The target is small ribosomal subunit protein uS8 from the Parcubacteria group.

Target sequence: MTDPISDLLTRIRNGYRARKPLIVLPHSELKEGILRLLEARRYIGGFEKKGRRIRKFLEVKLHYEDSAPALHGIRRISKPSRRIYLGADDIRPVRQGYGFLIVSTSKGLLSGEEARKGRVGGEVIAEVW

Starting binder sequence: DEEEFFIDMLQFVKDAELSKEIKKQLFEYLKEGDFDKALEILEEYVDEDQKEEVEEFKKEYKEVKKKKKKKKKQ

Structure prediction before any mutation:
């Protein structure tokens, strides 16, 4: 596993593509933060940290509306090979407001809108729609 | 690697059409890292159409064990 964020995004996409009710992921604090943002915007139904000290995992409930996936797409922006950073003023609404950016800032993981309103920049992790 | 194998097996068990009692037993073995016992139970209880997938897990686990032994050798 060379990119845990890409692994998370791939597992979410594959879970929705297969119409699974839930998926499991290796645990990390960063993934929890990403999932919290997704849950807040109803892209997932929720998540739970489970397991023992050395075999912790995240259980994610996928969300469907009228039998359609609540998440239409998710794309990695900043990658280990090329980091992408934006200042607060350079963070723009995506997809005419239908989606959002996940930004890693000094104040934690924020949506692009939250980062812009809070006047903080950061690393643009992913785009969700 | 062993973490990815654990997660993949856990996902398979959660997706499987098995009784709650069998799934609970499998989860306990997986959480303890006893993949040999978990695979034995899966082989016994999964439907015929899923036995090929269990065989793939068995092959993958052998590779995980082989790789782990080579790293521990002096």
């Amino acid at each position: 596993m060379t990119d845990p964020i890409s692994d998370l995004l791939t597992r979410i996409r594959n879970g929705y593509r297969a119409r699974k009710p839930l998926i499991v992921l290796p645990h990390s604090e960063l993934k929890e933060g990403i999932l919290r943002l997704l849950e807040a915007r109803r892209y997932i139904g929720g998540f739970e940290k489970k397991g023992r000290r050395i075999r912790k995992f995240l259980e994610v409930k996928l969300h469907y509306e009228d039998s359609a996936p609540a998440l239409h797409g998710i794309r990695r922006i900043s990658k280990p090979s090329r980091r992408i950073y934006l200042g607060a003023d350079d963070i723009r609404p995506v997809r005419q407001g239908y989606g959002f950016l996940i930004v890693s800032t000094s104040k934690g993981l924020l949506s692009g809108e939250e980062a812009r309103k809070g006047r903080v920049g950061g690393e643009v992790i992913a785009e969700v729609w | 690697d062993e973490e990815e194998f654990f997660i993949d097996m856990l996902q398979f068990v959660k997706d499987a059409e098995l009784s709650k009692e069998i799934k609970k037993q499998l989860f306990e073995y997986l959480k303890e890292g006893d993949f040999d016992k978990a695979l034995e139970i899966l082989e016994e209880y999964v439907d015929e159409d899923q036995k090929e997938e269990v065989e793939e897990f068995k092959k993958e686990y052998k590779e995980v064990k082989k790789k782990k032994k080579k790293k521990k050798k002096q």

All structures and binding outcomes here come from computer prediction, not from measurement.

What does E4V/D8H do to the starting design? Both positions lie in the binder's first helix, where E4 grazes target R11 and D8 forms a salt bridge with it. Predicted affinity is lower, and the variant cannot be placed on the target with confidence. Removing two negative charges near an arginine may weaken the attraction, though neither mutation can be blamed individually.

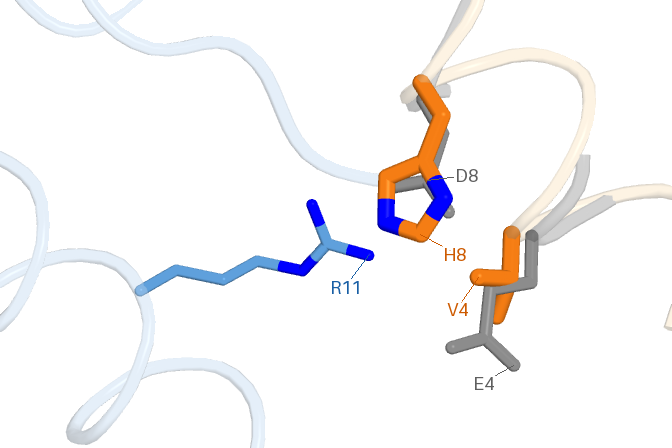
E4V/D8H beside target R11, with old side chains gray, new ones orange and target residues blue. These views use one predicted model apiece and draw its polar contacts as dashes; the description keeps to bonds found in a majority of the models.

How does E2R/Q11N compare? In the same helix, binder E2 makes a salt bridge with target R55, while binder Q11 hydrogen-bonds to the backbone of target L22 and V24 and rests against I23 and V24. Predicted binding is weaker, with no dependable model of the complex. Arginine could repel R55, and asparagine, one carbon shorter than glutamine, may fall short of the backbone.

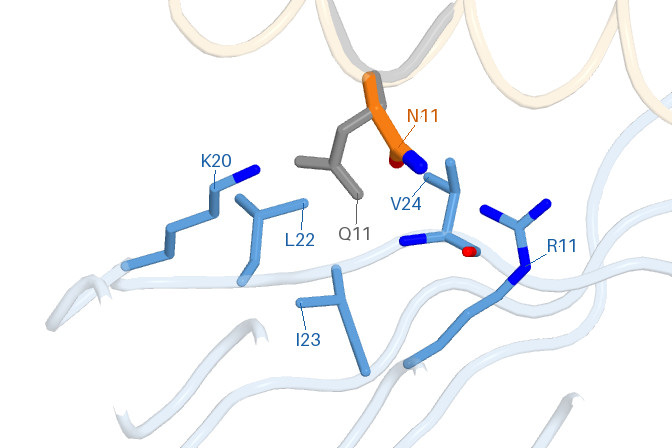
Q11N, laid onto the earlier pose, with target R11, K20 and L22 to V24.

What about F6M/E32D? The ring of binder F6, in the first helix, lies against target R55 and F57, and E32, in the second, just brushes target R52. The pair gives lower predicted affinity and an uncertain binding position. Losing the ring is a plausible cause, but this trial cannot separate that from shortening the acid.

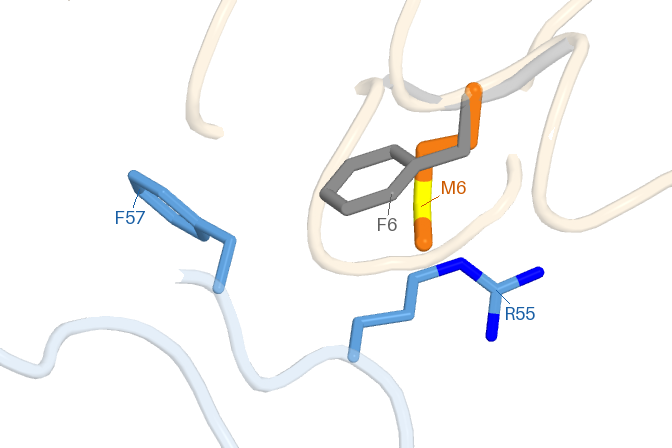
F6M, laid onto the earlier pose, with target R55 and F57.

What happens when F6M is made alone, replacing the ring next to target R55 and F57? Predicted binding is again weaker and the placement unreliable, so this mutation is enough to cause a loss. Methionine is hydrophobic but flexible, and probably substitutes poorly for a flat surface that suits both arginine and another aromatic ring.

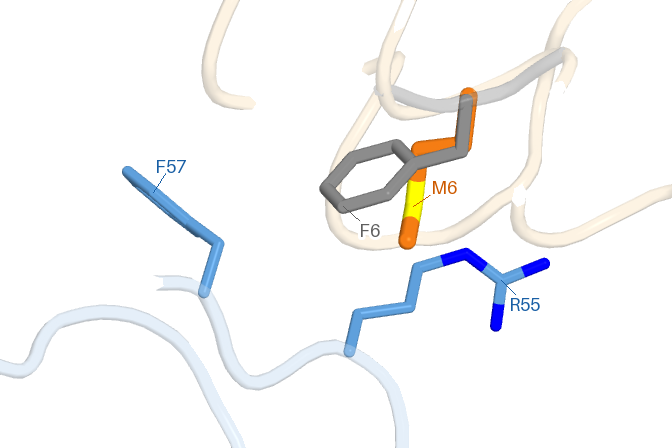
The single mutation F6M, laid onto the earlier pose, near target R55 and F57.

How does L10I fare, one helical turn along, where the binder's leucine nestles against target V24 and F57? Predicted affinity is lower, and no trustworthy arrangement emerges. Isoleucine is the same size as leucine but branches closer to the backbone, so it may fit this hydrophobic patch less well and be less comfortable in a helix.

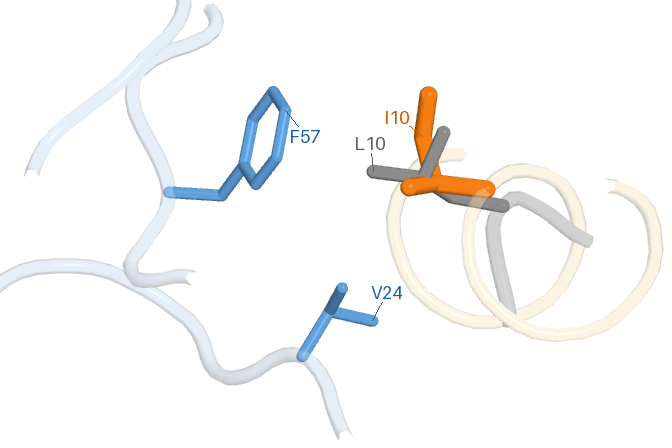
L10I with target V24 and F57.

What follows from E3L/E32L, which replaces two binder glutamates with leucines? E3 leans on target P26, and E32 makes only light contact with target R52. The result is weaker predicted binding, without a convincing docked structure. Leucine might seem a natural neighbor for proline, but the pair also removes two negative charges facing a basic target, which could outweigh any gain.

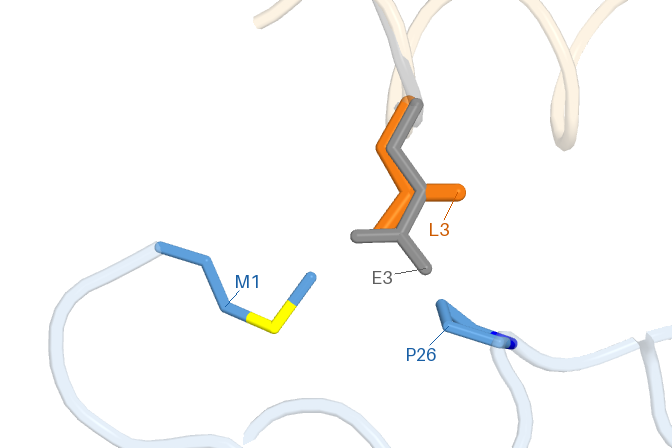
E3L, laid onto the earlier pose, with target M1 and P26.

What does E32S do by itself, putting a small, neutral side chain where the binder's glutamate skims target R52? Predicted affinity is lower, and the binder's position is in doubt. So faint a contact does not explain the result, although the charge may help from a distance.

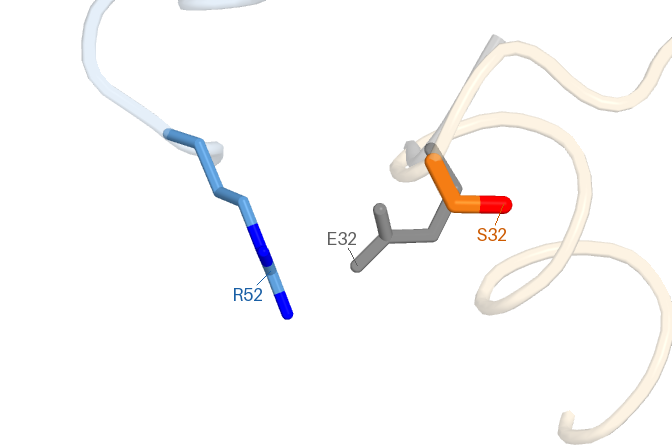
E32S, laid onto the earlier pose, near target R52.

And D15Q? Binder D15, farther along the first helix, lies against target K20 and forms a salt bridge with it. This variant has weaker predicted binding and no reliable placement. Glutamine can make hydrogen bonds but has no charge to pair with lysine, which may account for the loss.

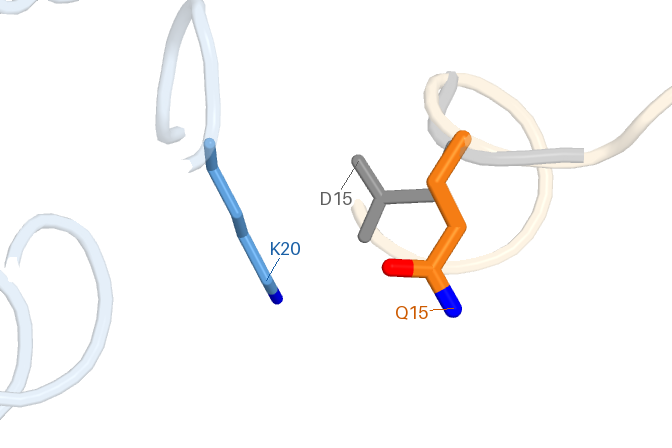
D15Q, laid onto the earlier pose, beside target K20.

What comes of Q11V/D15E? Binder Q11 holds the backbone of target L22 and V24, and D15 pairs with target K20. Predicted affinity is lower, with the geometry of the complex left unsettled. Valine's side chain cannot form hydrogen bonds, and glutamate keeps aspartate's charge but changes its reach, so either could contribute.

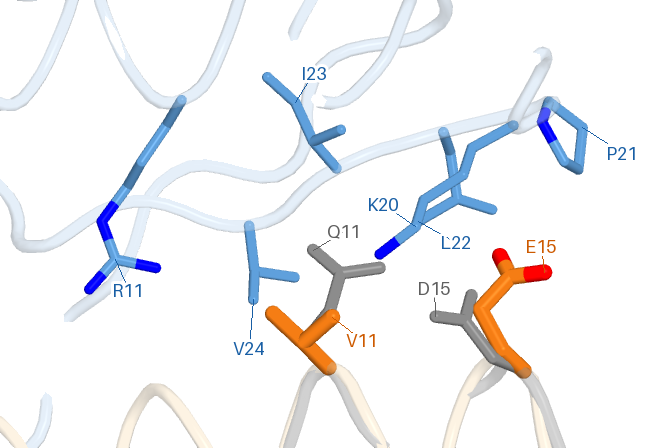
Q11V/D15E, laid onto the earlier pose, with target R11 and K20 to V24.

What is the effect of shortening two binder side chains with E4D/L30A? E4 only grazes target R11, and L30, in the second helix, only grazes target R55. Predicted binding is weaker and the modelled pose doubtful, so the starting design remains the best design so far. These marginal contacts offer little explanation, though both mutations could make the binder's own helices less stable.

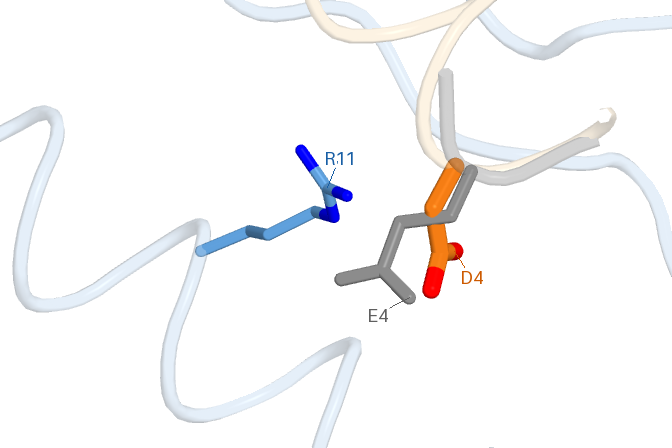
E4D near target R11.

How does the starting design respond to K31V? Binder K31 sits in the second helix, in faint contact with target R55. Predicted affinity is much higher, and this becomes the best design so far. V31 settles against target R52, and two other binder residues gain contacts: F27 meets target F57, and E28 forms a salt bridge with R52. Removing a positive charge near two arginines probably relieves repulsion, while the compact valine may let the helix sit closer.

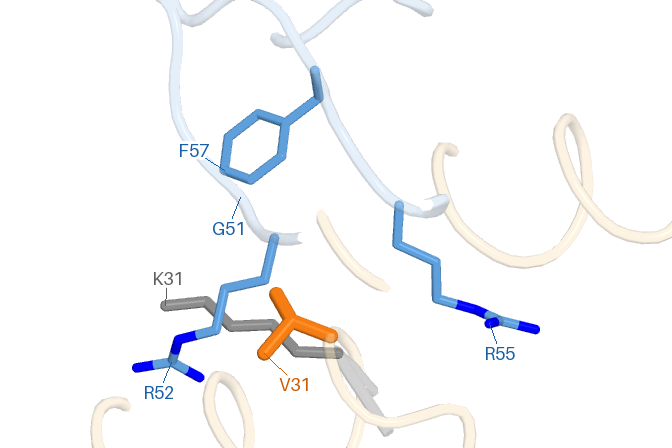
K31V with target G51, R52, R55 and F57.

With V31 in place, what does D8N/K14Y do? Binder D8 has its salt bridge with target R11. Binder K14 rests on target L22 and V24 and pairs with E59, but also lies near the like-charged K50. Predicted binding is stronger, and both mutations are carried forward. N8 hydrogen-bonds to R11, while Y14 lies against L22, V24 and E59 and hydrogen-bonds to E59. Binder F27 loses its contact with target F57. Tyrosine plausibly helps by covering hydrophobic surface and keeping a polar link without repelling K50. The credit cannot be divided, but the design evidently tolerates trading two salt bridges for hydrogen bonds.

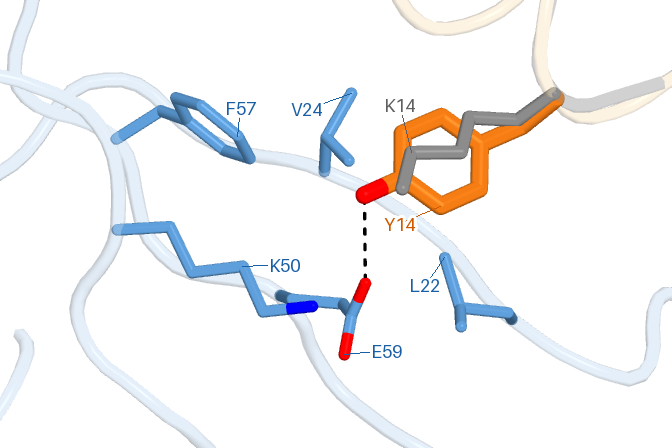
K14Y among target L22, V24, K50, F57 and E59.

How does Q11V/E32Y compare with this best design so far? Binder Q11 still bonds to the backbone of target L22 and V24, and E32 by now has a salt bridge with target R52. Predicted affinity is far lower. V11 makes only glancing contact with target K20 and V24, while Y32 lies along R52 and hydrogen-bonds to it. Binder I7 and L10 both lose contact with V24, and N8 loses its bond to target R11. This suggests that the first helix loosens without its glutamine, although the lost charge at position 32 may also matter.

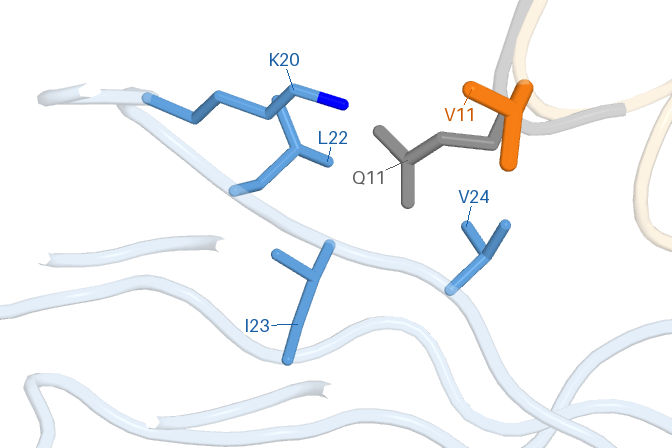
Q11V with target K20, L22, I23 and V24.

What about E28D/G33D? Binder E28 forms a salt bridge with target R52, and G33, in the loop after the second helix, just reaches target R55. Predicted binding is about the same, and the mutations are not kept. The shorter D28 only brushes R52, whereas D33 forms a salt bridge with R55 and rests against both it and target I54. Binder E2 also gains close contact with R55. One salt bridge is exchanged for another, so the effects may cancel.

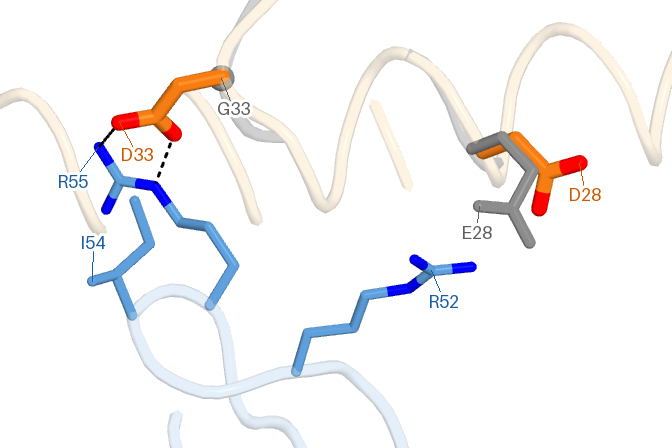
E28D/G33D with target R52, I54 and R55.

What happens with F27V/E32D, both in the binder's second helix? F27 has no consistent contact with the target at this stage, and E32 pairs with target R52. Predicted affinity is higher, making this the best design so far. V27 lightly touches target F57, and D32 preserves the salt bridge. The contacts change too little to explain the gain, though smaller side chains might let the helix settle better. E32D also appeared in a losing pair, but there it accompanied F6M, which lowers predicted affinity by itself.

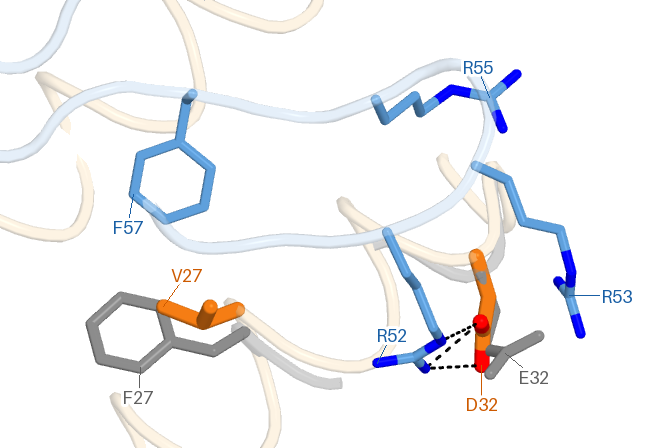
F27V/E32D with target R52, R53, R55 and F57.

What does Q11W do, placing a large ring where the binder's glutamine bonds to the backbone of target L22 and V24 and lies against I23 and V24? Predicted binding is much weaker. W11 contacts target R11 and V24 and keeps a hydrogen bond to the V24 backbone, but the bond to L22 is gone. Binder V27 gains firmer contact with target F57, yet E3, N8 and D15 lose contacts with target P26, R11 and K20, respectively. The bulky ring probably displaces the helix, and it cannot both donate and accept hydrogen bonds as glutamine's amide does.

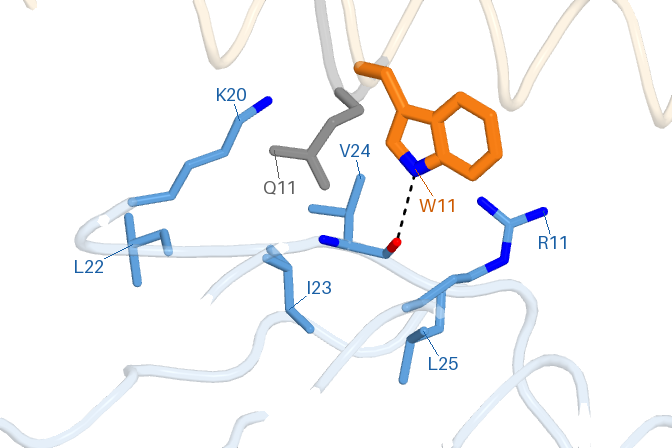
Q11W with target R11, K20 and L22 to L25.

The best design overall carries D8N/K14Y/F27V/K31V/E32D. Its predicted affinity is much higher than that of the starting design, and its interface is modelled with confidence.

Final binder sequence: DEEEFFINMLQFVYDAELSKEIKKQLVEYLVDGDFDKALEILEEYVDEDQKEEVEEFKKEYKEVKKKKKKKKKQ

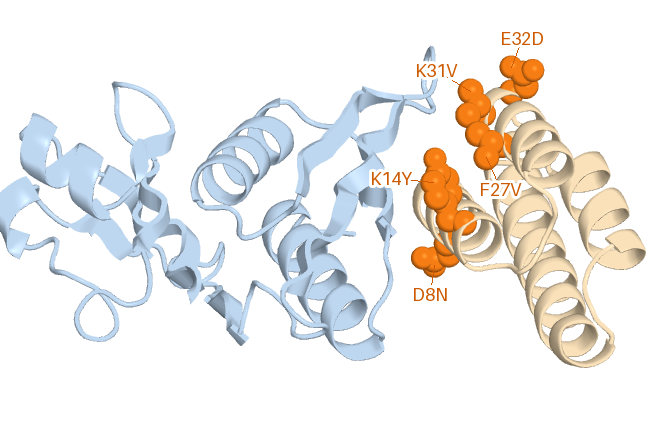
The whole final complex, with the target pale blue, the binder pale orange and side chains that differ from the start as orange spheres.

The predictions favor a binder that lays one helix along the target strand containing L22 to V24. Glutamine at binder position 11 bonds to that strand's backbone, and every variant replacing it has weaker predicted binding. Around it, binder I7 covers target V24 to P26, L10 meets target V24 and F57, and an aromatic ring at position 6 lies against target R55. Tyrosine at position 14, tested only together with N8, combines hydrophobic contact with a hydrogen bond to target E59.

Around this core, the predictions favor acidic or polar partners for the target's basic residues: binder E2 for R55, N8 for R11, D15 for K20, and E28 and D32 for R52. A compact, uncharged valine at binder position 31, against target G51 and R52, gives the clearest single gain in predicted affinity. The things to avoid are positive charge near target R52 and R55, neutral replacements for the acids at binder positions 15 and 32, and changes of shape at positions 6, 10 and 11, where even similar side chains go with weaker predicted binding.